# Reviewing a minibinder against the Clostridium protease Prp

A lone phenylalanine stood out among the alanines and leucines of a largely helical site on the ribosomal processing cysteine protease Prp, from an unclassified Clostridium.

Target sequence: MTTVHIGACAVELKGHADAPRNEQDHDLVCAAISALTCTLAEVVRRAYVAGALLCEPQIKISPGNVCICCAPMANESTVLAAFTFFRCGMEILAESYPGHIQIS

Starting minibinder, 91 residues: FSLEDLEMIFKILLKPLIRVFKDDDDLRKILEEVEKRLEKTKDKKDLFDLVKKVLKKASEEIKKTDDGTGKALLTVFYIQFEVILKILIEM

A model of the two together, with the target as the first chain:
């Protein structure tokens, strides 16, 4: 079970989806979650480099523990779009894999 | 990851993209074409080439778009495909 908290500028993800694995012991749901988190982290990193954040973002990504938090400037829309996209992706995954993902 | 695994991951990631961009006719059509081509891929090289084509087209649309919200969404779209490409290269 993966638990996910998604705010406007903050994501916290705990645990593992424990979805059925393929023949090579790959957890495809965890791989998709990792791709979504990597995209969010990259958008946040680029925004920081571009001077679009008020302070240094928190980006912590480890097995079963993700925290991505930032403070975008008032006119920054790409970071907010990325958090919205992340929520949409997680909602679709939760619909597709009931009992593996909990969103709050 | 096998080709079937990569196609499944790609299909999972396409769903939120299609939902988010449903009201952008140009991007929706690109995403629908990608979804159709994904069904026809026969090896990892085909999938790699598909992702490269998407990145090129997304880059062109970003340059054309003056709308700030549209540009923001296109940027997220582009970075998502860069992440997908990175996953493909590491395999």
């Amino acid at each position: 079970m993966t638990t996910v908290h998604i705010g406007a500028c903050a994501v916290e993800l705990k645990g593992h989806a424990d979805a059925p694995r393929n023949e090579q012991d790959h957890d495809l749901v965890c791989a998709a979650i990792s791709a979504l988190t990597c995209t969010l982290a990259e958008v946040v990193r680029r925004a920081y480099v571009a001077g679009a954040l008020l302070c240094e973002p928190q980006i912590k990504i480890s097995p079963g523990n993700v925290c991505i938090c930032c403070a975008p400037m008032a006119n920054e829309s790409t970071v907010l779009a990325a958090f919205t996209f992340f929520r949409c992706g997680m909602e679709i995954l939760a619909e597709s894999y009931p009992g593996h993902i909990q969103i709050s | 990851f096998s080709l079937e695994d990569l196609e499944m991951i790609f299909k999972i990631l396409l769903k939120p993209l299609i939902r988010v961009f449903k009201d952008d006719d140009d991007l929706r059509k690109i995403l629908e074409e990608v979804e159709k081509r994904l069904e026809k891929t026969k090896d990892k090289k085909d999938l790699f080439d598909l992702v490269k084509k998407v990145l090129k087209k997304a880059s062109e649309e970003i340059k054309k778009t003056d709308d700030g919200t549209g540009k923001a969404l296109l940027t997220v779209f582009y970075i998502q495909f860069e992440v997908i490409l990175k996953i493909l290269i590491e395999m």

All structures and binding effects described here were inferred by computation, and none was observed experimentally.

That phenylalanine, target F85, met both helix 1 and helix 4 of the starting binder. The surface around it was mostly nonpolar, with target R46 and E95 offering charges. Substitutions below always refer to the binder.

## 1. P16T and G68E

Binder P16, in helix 1, rested against target F85, C88, G89 and I92, while G68, in helix 4, grazed target S77. The predicted effect of the pair on binding was detrimental, and the starting design remained the current lead. The mutant could not be placed reliably. Threonine may have brought a hydroxyl into a nonpolar patch, but neither substitution was tested alone.

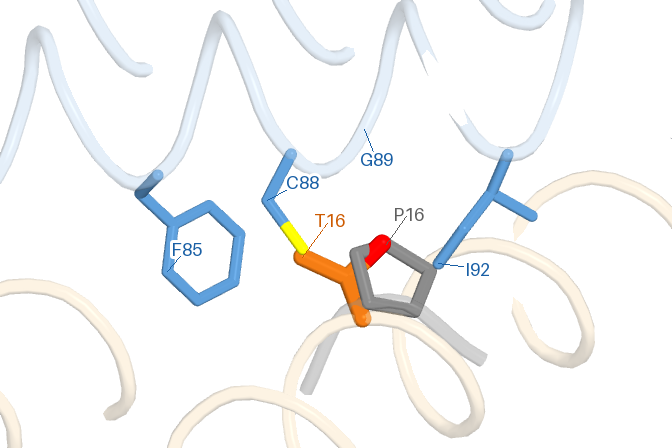
P16T beside target F85, C88, G89 and I92, with the old side chain gray, the new one orange and target residues blue. Here and below, any dashes link polar atoms that lie close in one sampled model; the discussion ignores those that don't recur across predictions.

## 2. F1I and E82P

Binder F1, in a loop, brushed target A31, and E82, in helix 4, formed a salt bridge with target R46. Relative to the current lead, predicted affinity was lowered, and the pair was dropped. No dependable complex emerged. Proline removes the charge and tends to disrupt helices, making it the likelier cause, though F1I could have contributed.

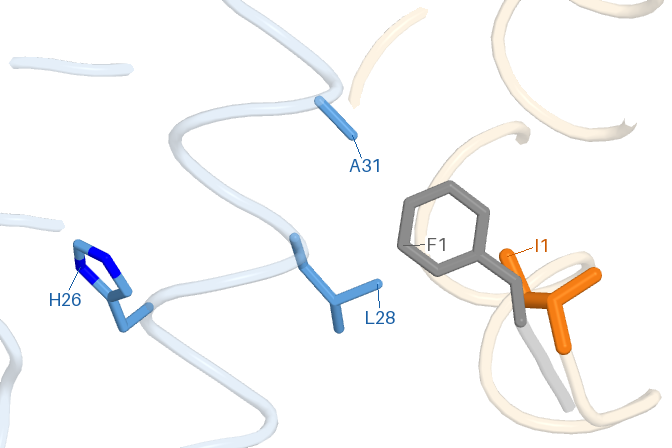
F1I near target H26, L28 and A31.

## 3. P16I

This substitution again replaced the proline lying against target F85, C88, G89 and I92. The mutant's modelled hold on the target was far firmer, and it became the current lead. I16 contacted target L36, F85, G89 and I92, while binder K15 left I92. Isoleucine probably filled this hydrophobic patch better while restoring the backbone hydrogen bond that proline denies a helix.

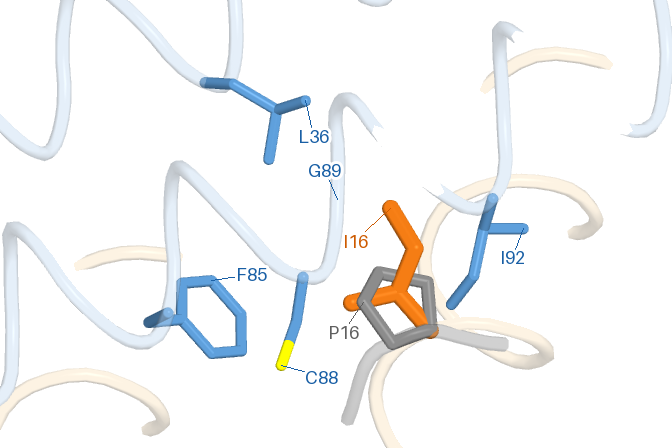
P16I among target L36, F85, C88, G89 and I92.

## 4. R19F

Binder R19, in helix 1, leaned on target I92 and formed a salt bridge with E95. R19F was predicted to weaken the interaction greatly and was not kept. The mutant's position on the target was uncertain. Phenylalanine cannot pair with a carboxylate, so losing the salt bridge was a plausible cause.

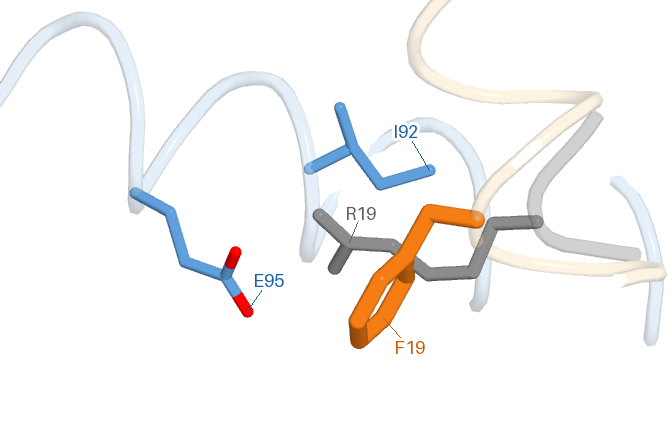
R19F laid onto the earlier design's pose, with target I92 and E95.

## 5. V76Y

Binder V76, in helix 4, nestled against target A81, A82 and F85. The computed effect of V76Y on binding was severely detrimental, so valine stayed. There was no trustworthy bound structure to inspect, but a large ring with a polar tip probably fitted poorly where valine had sat close to the target helix.

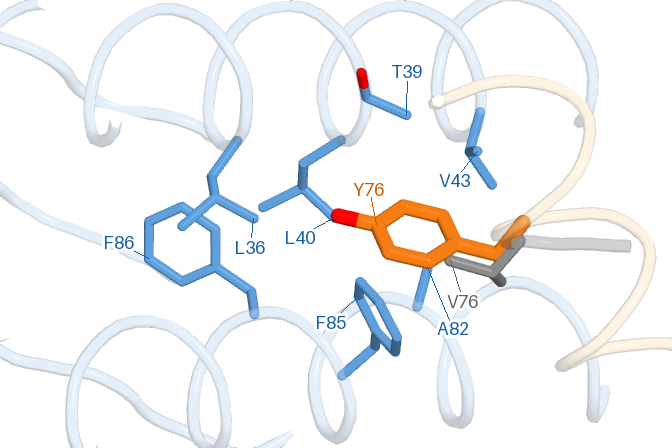
V76Y with target L36, T39, V43, A82 and F85.

## 6. D5Q

Binder D5, early in helix 1, touched target L28. Predicted affinity was raised, and D5Q joined the current lead. Q5 reached target A31 as well as L28. Neighbouring contacts shifted too: helix 1 gained interactions with target A32, A35 and I92 and gave up others with L36 and F85. A longer, uncharged side chain may have suited this nonpolar spot near the acidic target D27.

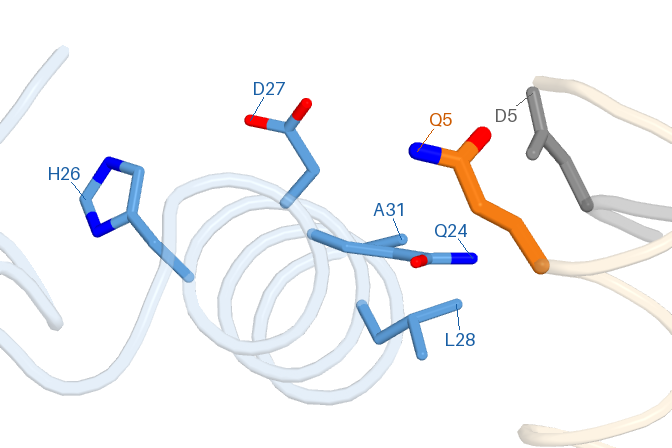
D5Q near target Q24, H26, D27, L28 and A31.

## 7. Q5D and Q80R

Binder Q5 contacted target L28 and A31. Q80, in helix 4, lay against target T39 and F85 and hydrogen-bonded to T39 and the backbone of A35. Judged against the current lead, the modelled hold was far looser, and both substitutions were discarded. No convincing arrangement was found. Q5D undid the previous gain, and the size of the loss suggested an added cost from crowding a long, charged arginine into the interface.

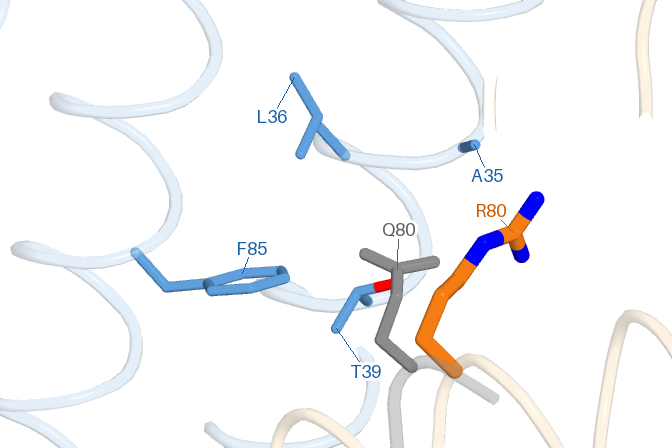
Q80R with target A35, L36, T39 and F85.

## 8. I79F

Binder I79, in helix 4, sat against target E42, V43 and R46. I79F sharply weakened the predicted interaction, and isoleucine was retained. The complex could not be modelled with confidence. Since both side chains are hydrophobic, the likely problem was the size and flat shape of the ring.

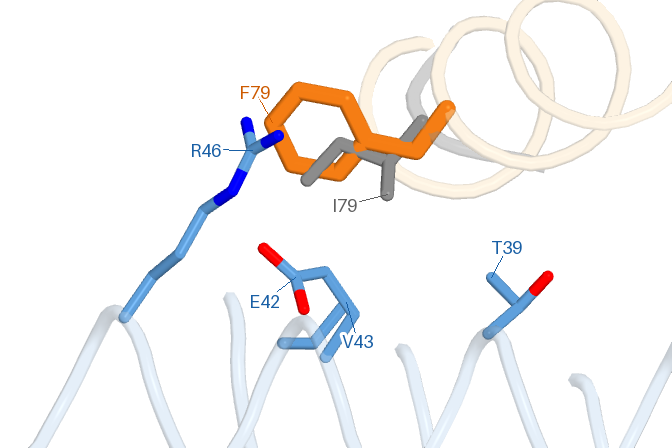
I79F beside target T39, E42, V43 and R46.

## 9. M8F and V83Y

Binder M8, in helix 1, touched target L28 and A32, and V83, in helix 4, touched target C38. The predicted effect on binding was favorable, and both substitutions entered the current lead.

F8 kept methionine's partners and added target L93 and Y97, while Y83 covered A35 and C38. Among other shifts, binder L73 met target T84 and binder Q80 left F85. The rings probably buried more nonpolar surface, although their separate shares were unresolved.

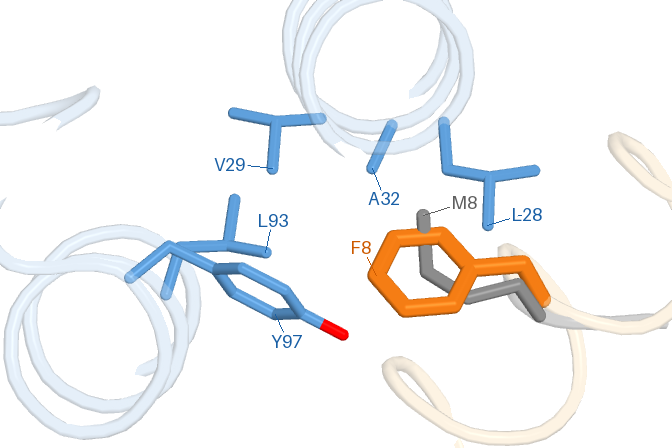
M8F among target L28, V29, A32, L93 and Y97.

## 10. F8L and V76L

Binder F8 spanned target L28, A32, L93 and Y97, and V76 met target A81, A82 and F85. Relative to the current lead, computed affinity was greatly lowered, and neither leucine was kept. The binding geometry was unresolved. Leucine may have been too small at position 8, too large at 76, or both; crowding at 76 would agree with V76Y.

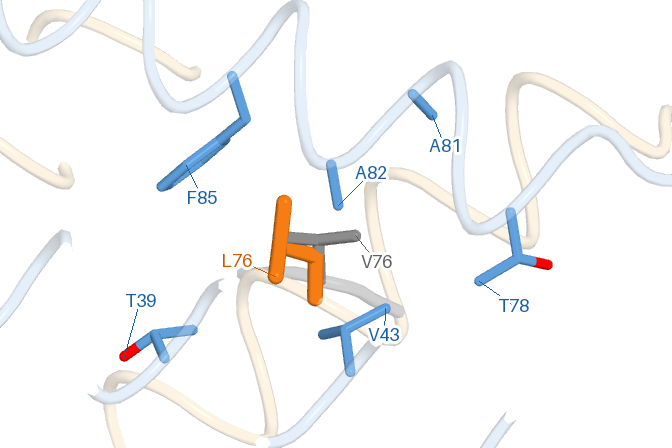
V76L with target T39, V43, T78, A81, A82 and F85.

## 11. K15Q and L73F

Binder K15, in helix 1, touched target I92, and L73, in helix 4, touched target A81 and T84. The mutant's predicted hold was neither appreciably firmer nor looser, so the current lead stood. Both new residues kept the old partners, and binder E82 regained its salt bridge with target R46. The two positions seemed tolerant, perhaps because they lay at the rim of the interface.

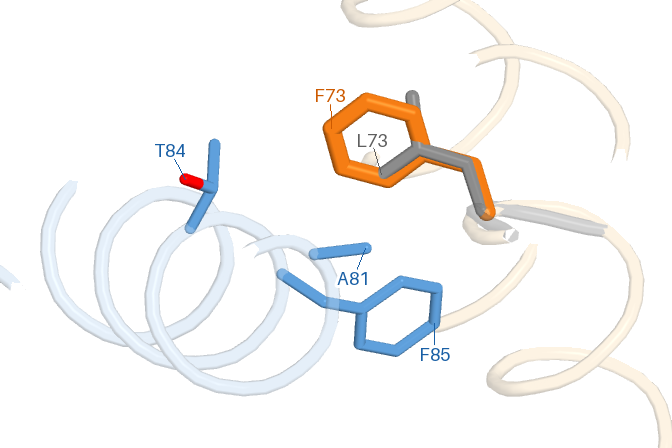
L73F beside target A81, T84 and F85.

## 12. E4W and R19F

In helix 1, binder E4 hydrogen-bonded to target Q24 and touched L28, while R19 lay along target C88 and I92 and paired with E95. These substitutions were predicted to weaken the interaction and were set aside.

W4 retained only L28, and F19 only C88. The rings apparently failed to repay the lost polar interactions. The contacts did not explain why the setback was milder than that of R19F alone in an earlier design.

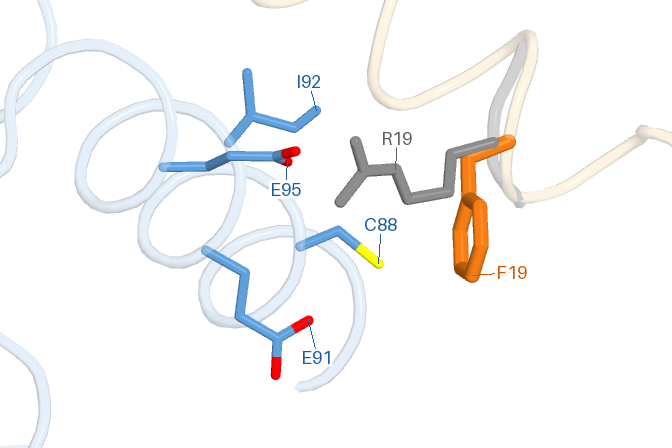
R19F near target C88, E91, I92 and E95.

## 13. I9K

Binder I9, in helix 1, covered target A31, A32 and A35. The modelled effect of I9K on binding was strongly detrimental, and the current lead was unchanged. No reliable placement resulted. These alanines offered nothing to balance a charge, so burying lysine against them was probably costly.

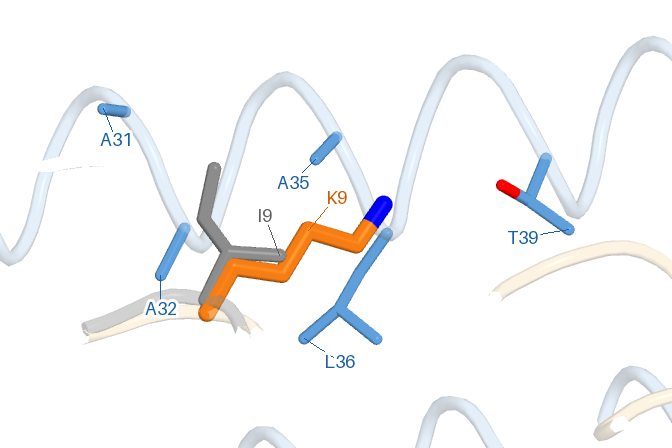
I9K with target A31, A32, A35, L36 and T39.

## 14. I12M and I16V

In helix 1, binder I12 touched target L93, and I16 met target F85, C88, G89 and I92. Predicted affinity was essentially neither raised nor lowered, and the pair was not adopted. M12 reached target A32, L36 and G89 as well as L93, whereas V16 lost G89. The longer methionine may have compensated for the shorter valine, or each change may have mattered little.

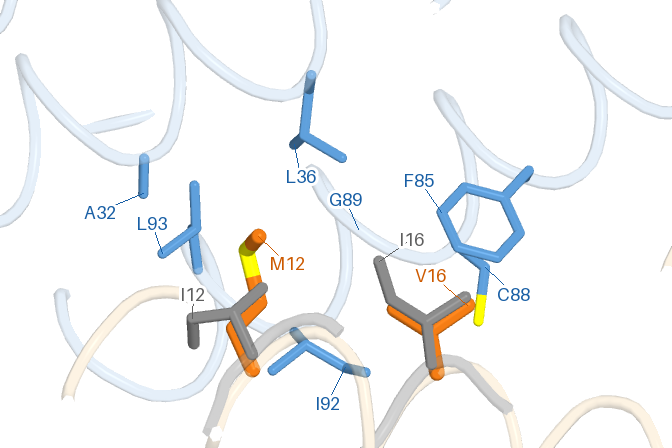
I16V and I12M among target A32, L36, F85, C88, G89, I92 and L93.

## 15. L13I and I16V

Binder L13, in helix 1, contacted target F85, and I16 still met target F85, C88, G89 and I92. The computed hold was about as firm as that of the current lead, which stayed in place. I13 only skimmed F85, and V16 again lost G89. Binder L17 gained contact with F85 as binder F77 lost it. Modest exchanges among aliphatic side chains seemed acceptable here.

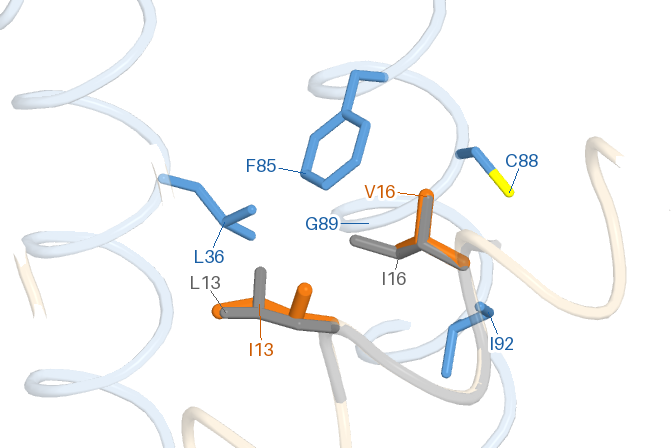
I16V and L13I beside target L36, F85, C88, G89 and I92.

## 16. E4S and Y83M

Binder E4 hydrogen-bonded to target Q24 and touched L28, and Y83 lay over target A35 and C38. The pair left the predicted interaction much as it was and was not carried forward. S4 lost the hydrogen bond and scarcely reached L28, while M83 kept only A35. Neither that bond nor the tyrosine ring appeared essential.

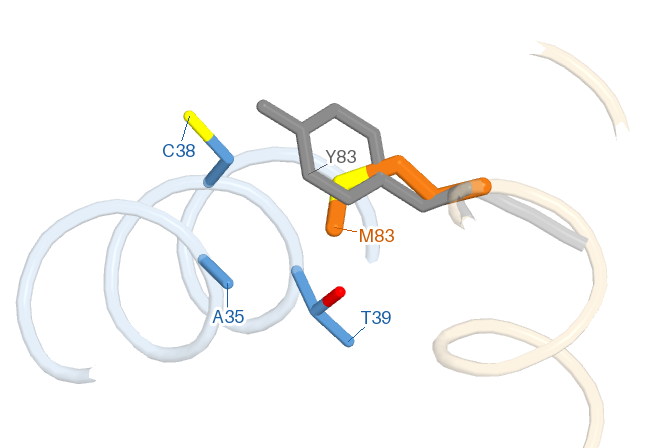
Y83M near target A35, C38 and T39.

## 17. I12Y and V76W

Binder I12 contacted target L93, and V76 rested on target A81, A82 and F85. The predicted effect on binding was heavily detrimental, and both substitutions were rejected.

Y12 touched target A32, L36, G89, I92 and L93 and hydrogen-bonded to the backbone of G89. W76 met target T39, V43, A82 and F85. However, binder F8 lost L93, I9 lost A32 and K15 lost I92. The bulky rings may have made their own contacts by displacing their neighbours, though neither could be blamed alone.

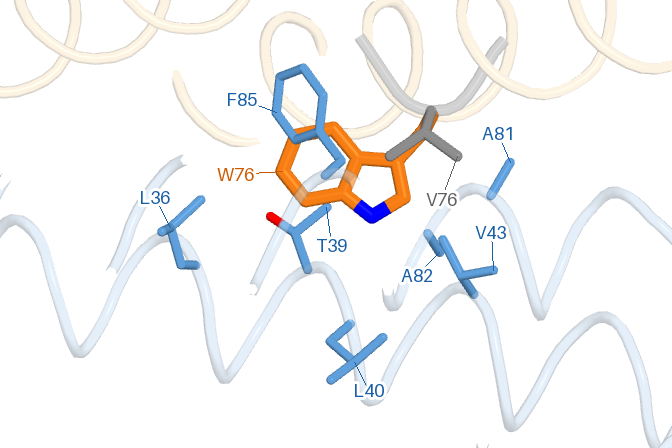
V76W among target L36, T39, L40, V43, A81, A82 and F85.

## 18. Q5L and Q80A

Binder Q5 touched target A31, while Q80 lay against target T39 and hydrogen-bonded to it and to the backbone of A35. Predicted affinity was raised, and this mutant became the current lead.

L5 contacted target D27, L28 and A31, and A80 still touched T39 without the hydrogen bonds. Along helix 4, binder A72 gained target T78, I79 gained E42, and E82 paired with R46. Leucine may have covered the nonpolar patch better, and alanine may have let helix 4 settle, but the two effects were not separated.

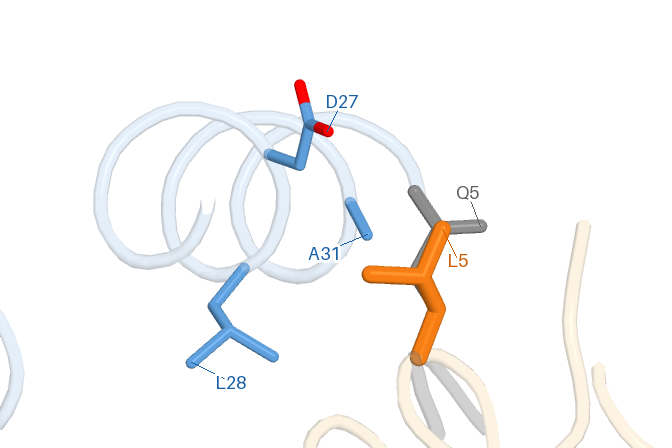
Q5L beside target D27, L28 and A31.

## The resulting design

Mutant 18 was the best overall and was predicted to bind far better than the start, with a confidently modelled interface. It carried D5L (by way of glutamine), M8F, P16I, Q80A and V83Y.

Final sequence: FSLELLEFIFKILLKILIRVFKDDDDLRKILEEVEKRLEKTKDKKDLFDLVKKVLKKASEEIKKTDDGTGKALLTVFYIAFEYILKILIEM

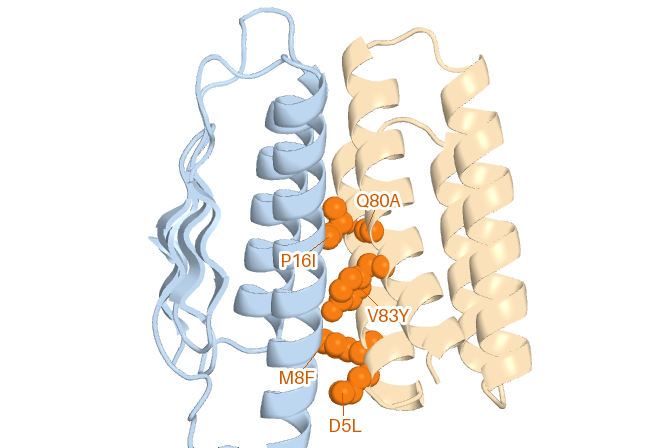
The whole final complex, with the target pale blue, the binder pale orange and side chains that differ from the start as orange spheres.

## What this target wanted from a binder

The predictions favored a continuous hydrophobic face on binder helix 1. The clearest gain came from isoleucine at position 16, against target F85, C88, G89 and I92, and valine was tolerated there in paired substitutions. Position 5 did better uncharged, as glutamine or leucine near target L28 and A31. The best design also placed phenylalanine at 8, reaching target L93 and Y97, and isoleucine at 9, over the alanine patch. Arginine at 19, paired with target E95, was preferred to phenylalanine.

On helix 4, the predictions favored compact side chains: valine at 76 against target A81, A82 and F85, isoleucine at 79 near T39 and E42, and alanine at 80, which was tested only alongside L5. Positions 15, 73 and 83 appeared more permissive, and position 4 accepted serine. The salt bridge from binder E82 to target R46 came and went without consistently tracking predicted affinity.

The results argued against proline in the binding helices, positive charge at 9 or 80, and extra bulk at 76 or 79, though several of these warnings rested on paired substitutions. Overall, the predictions favored nonpolar side chains sized to the available space over simply adding contacts or hydrogen bonds.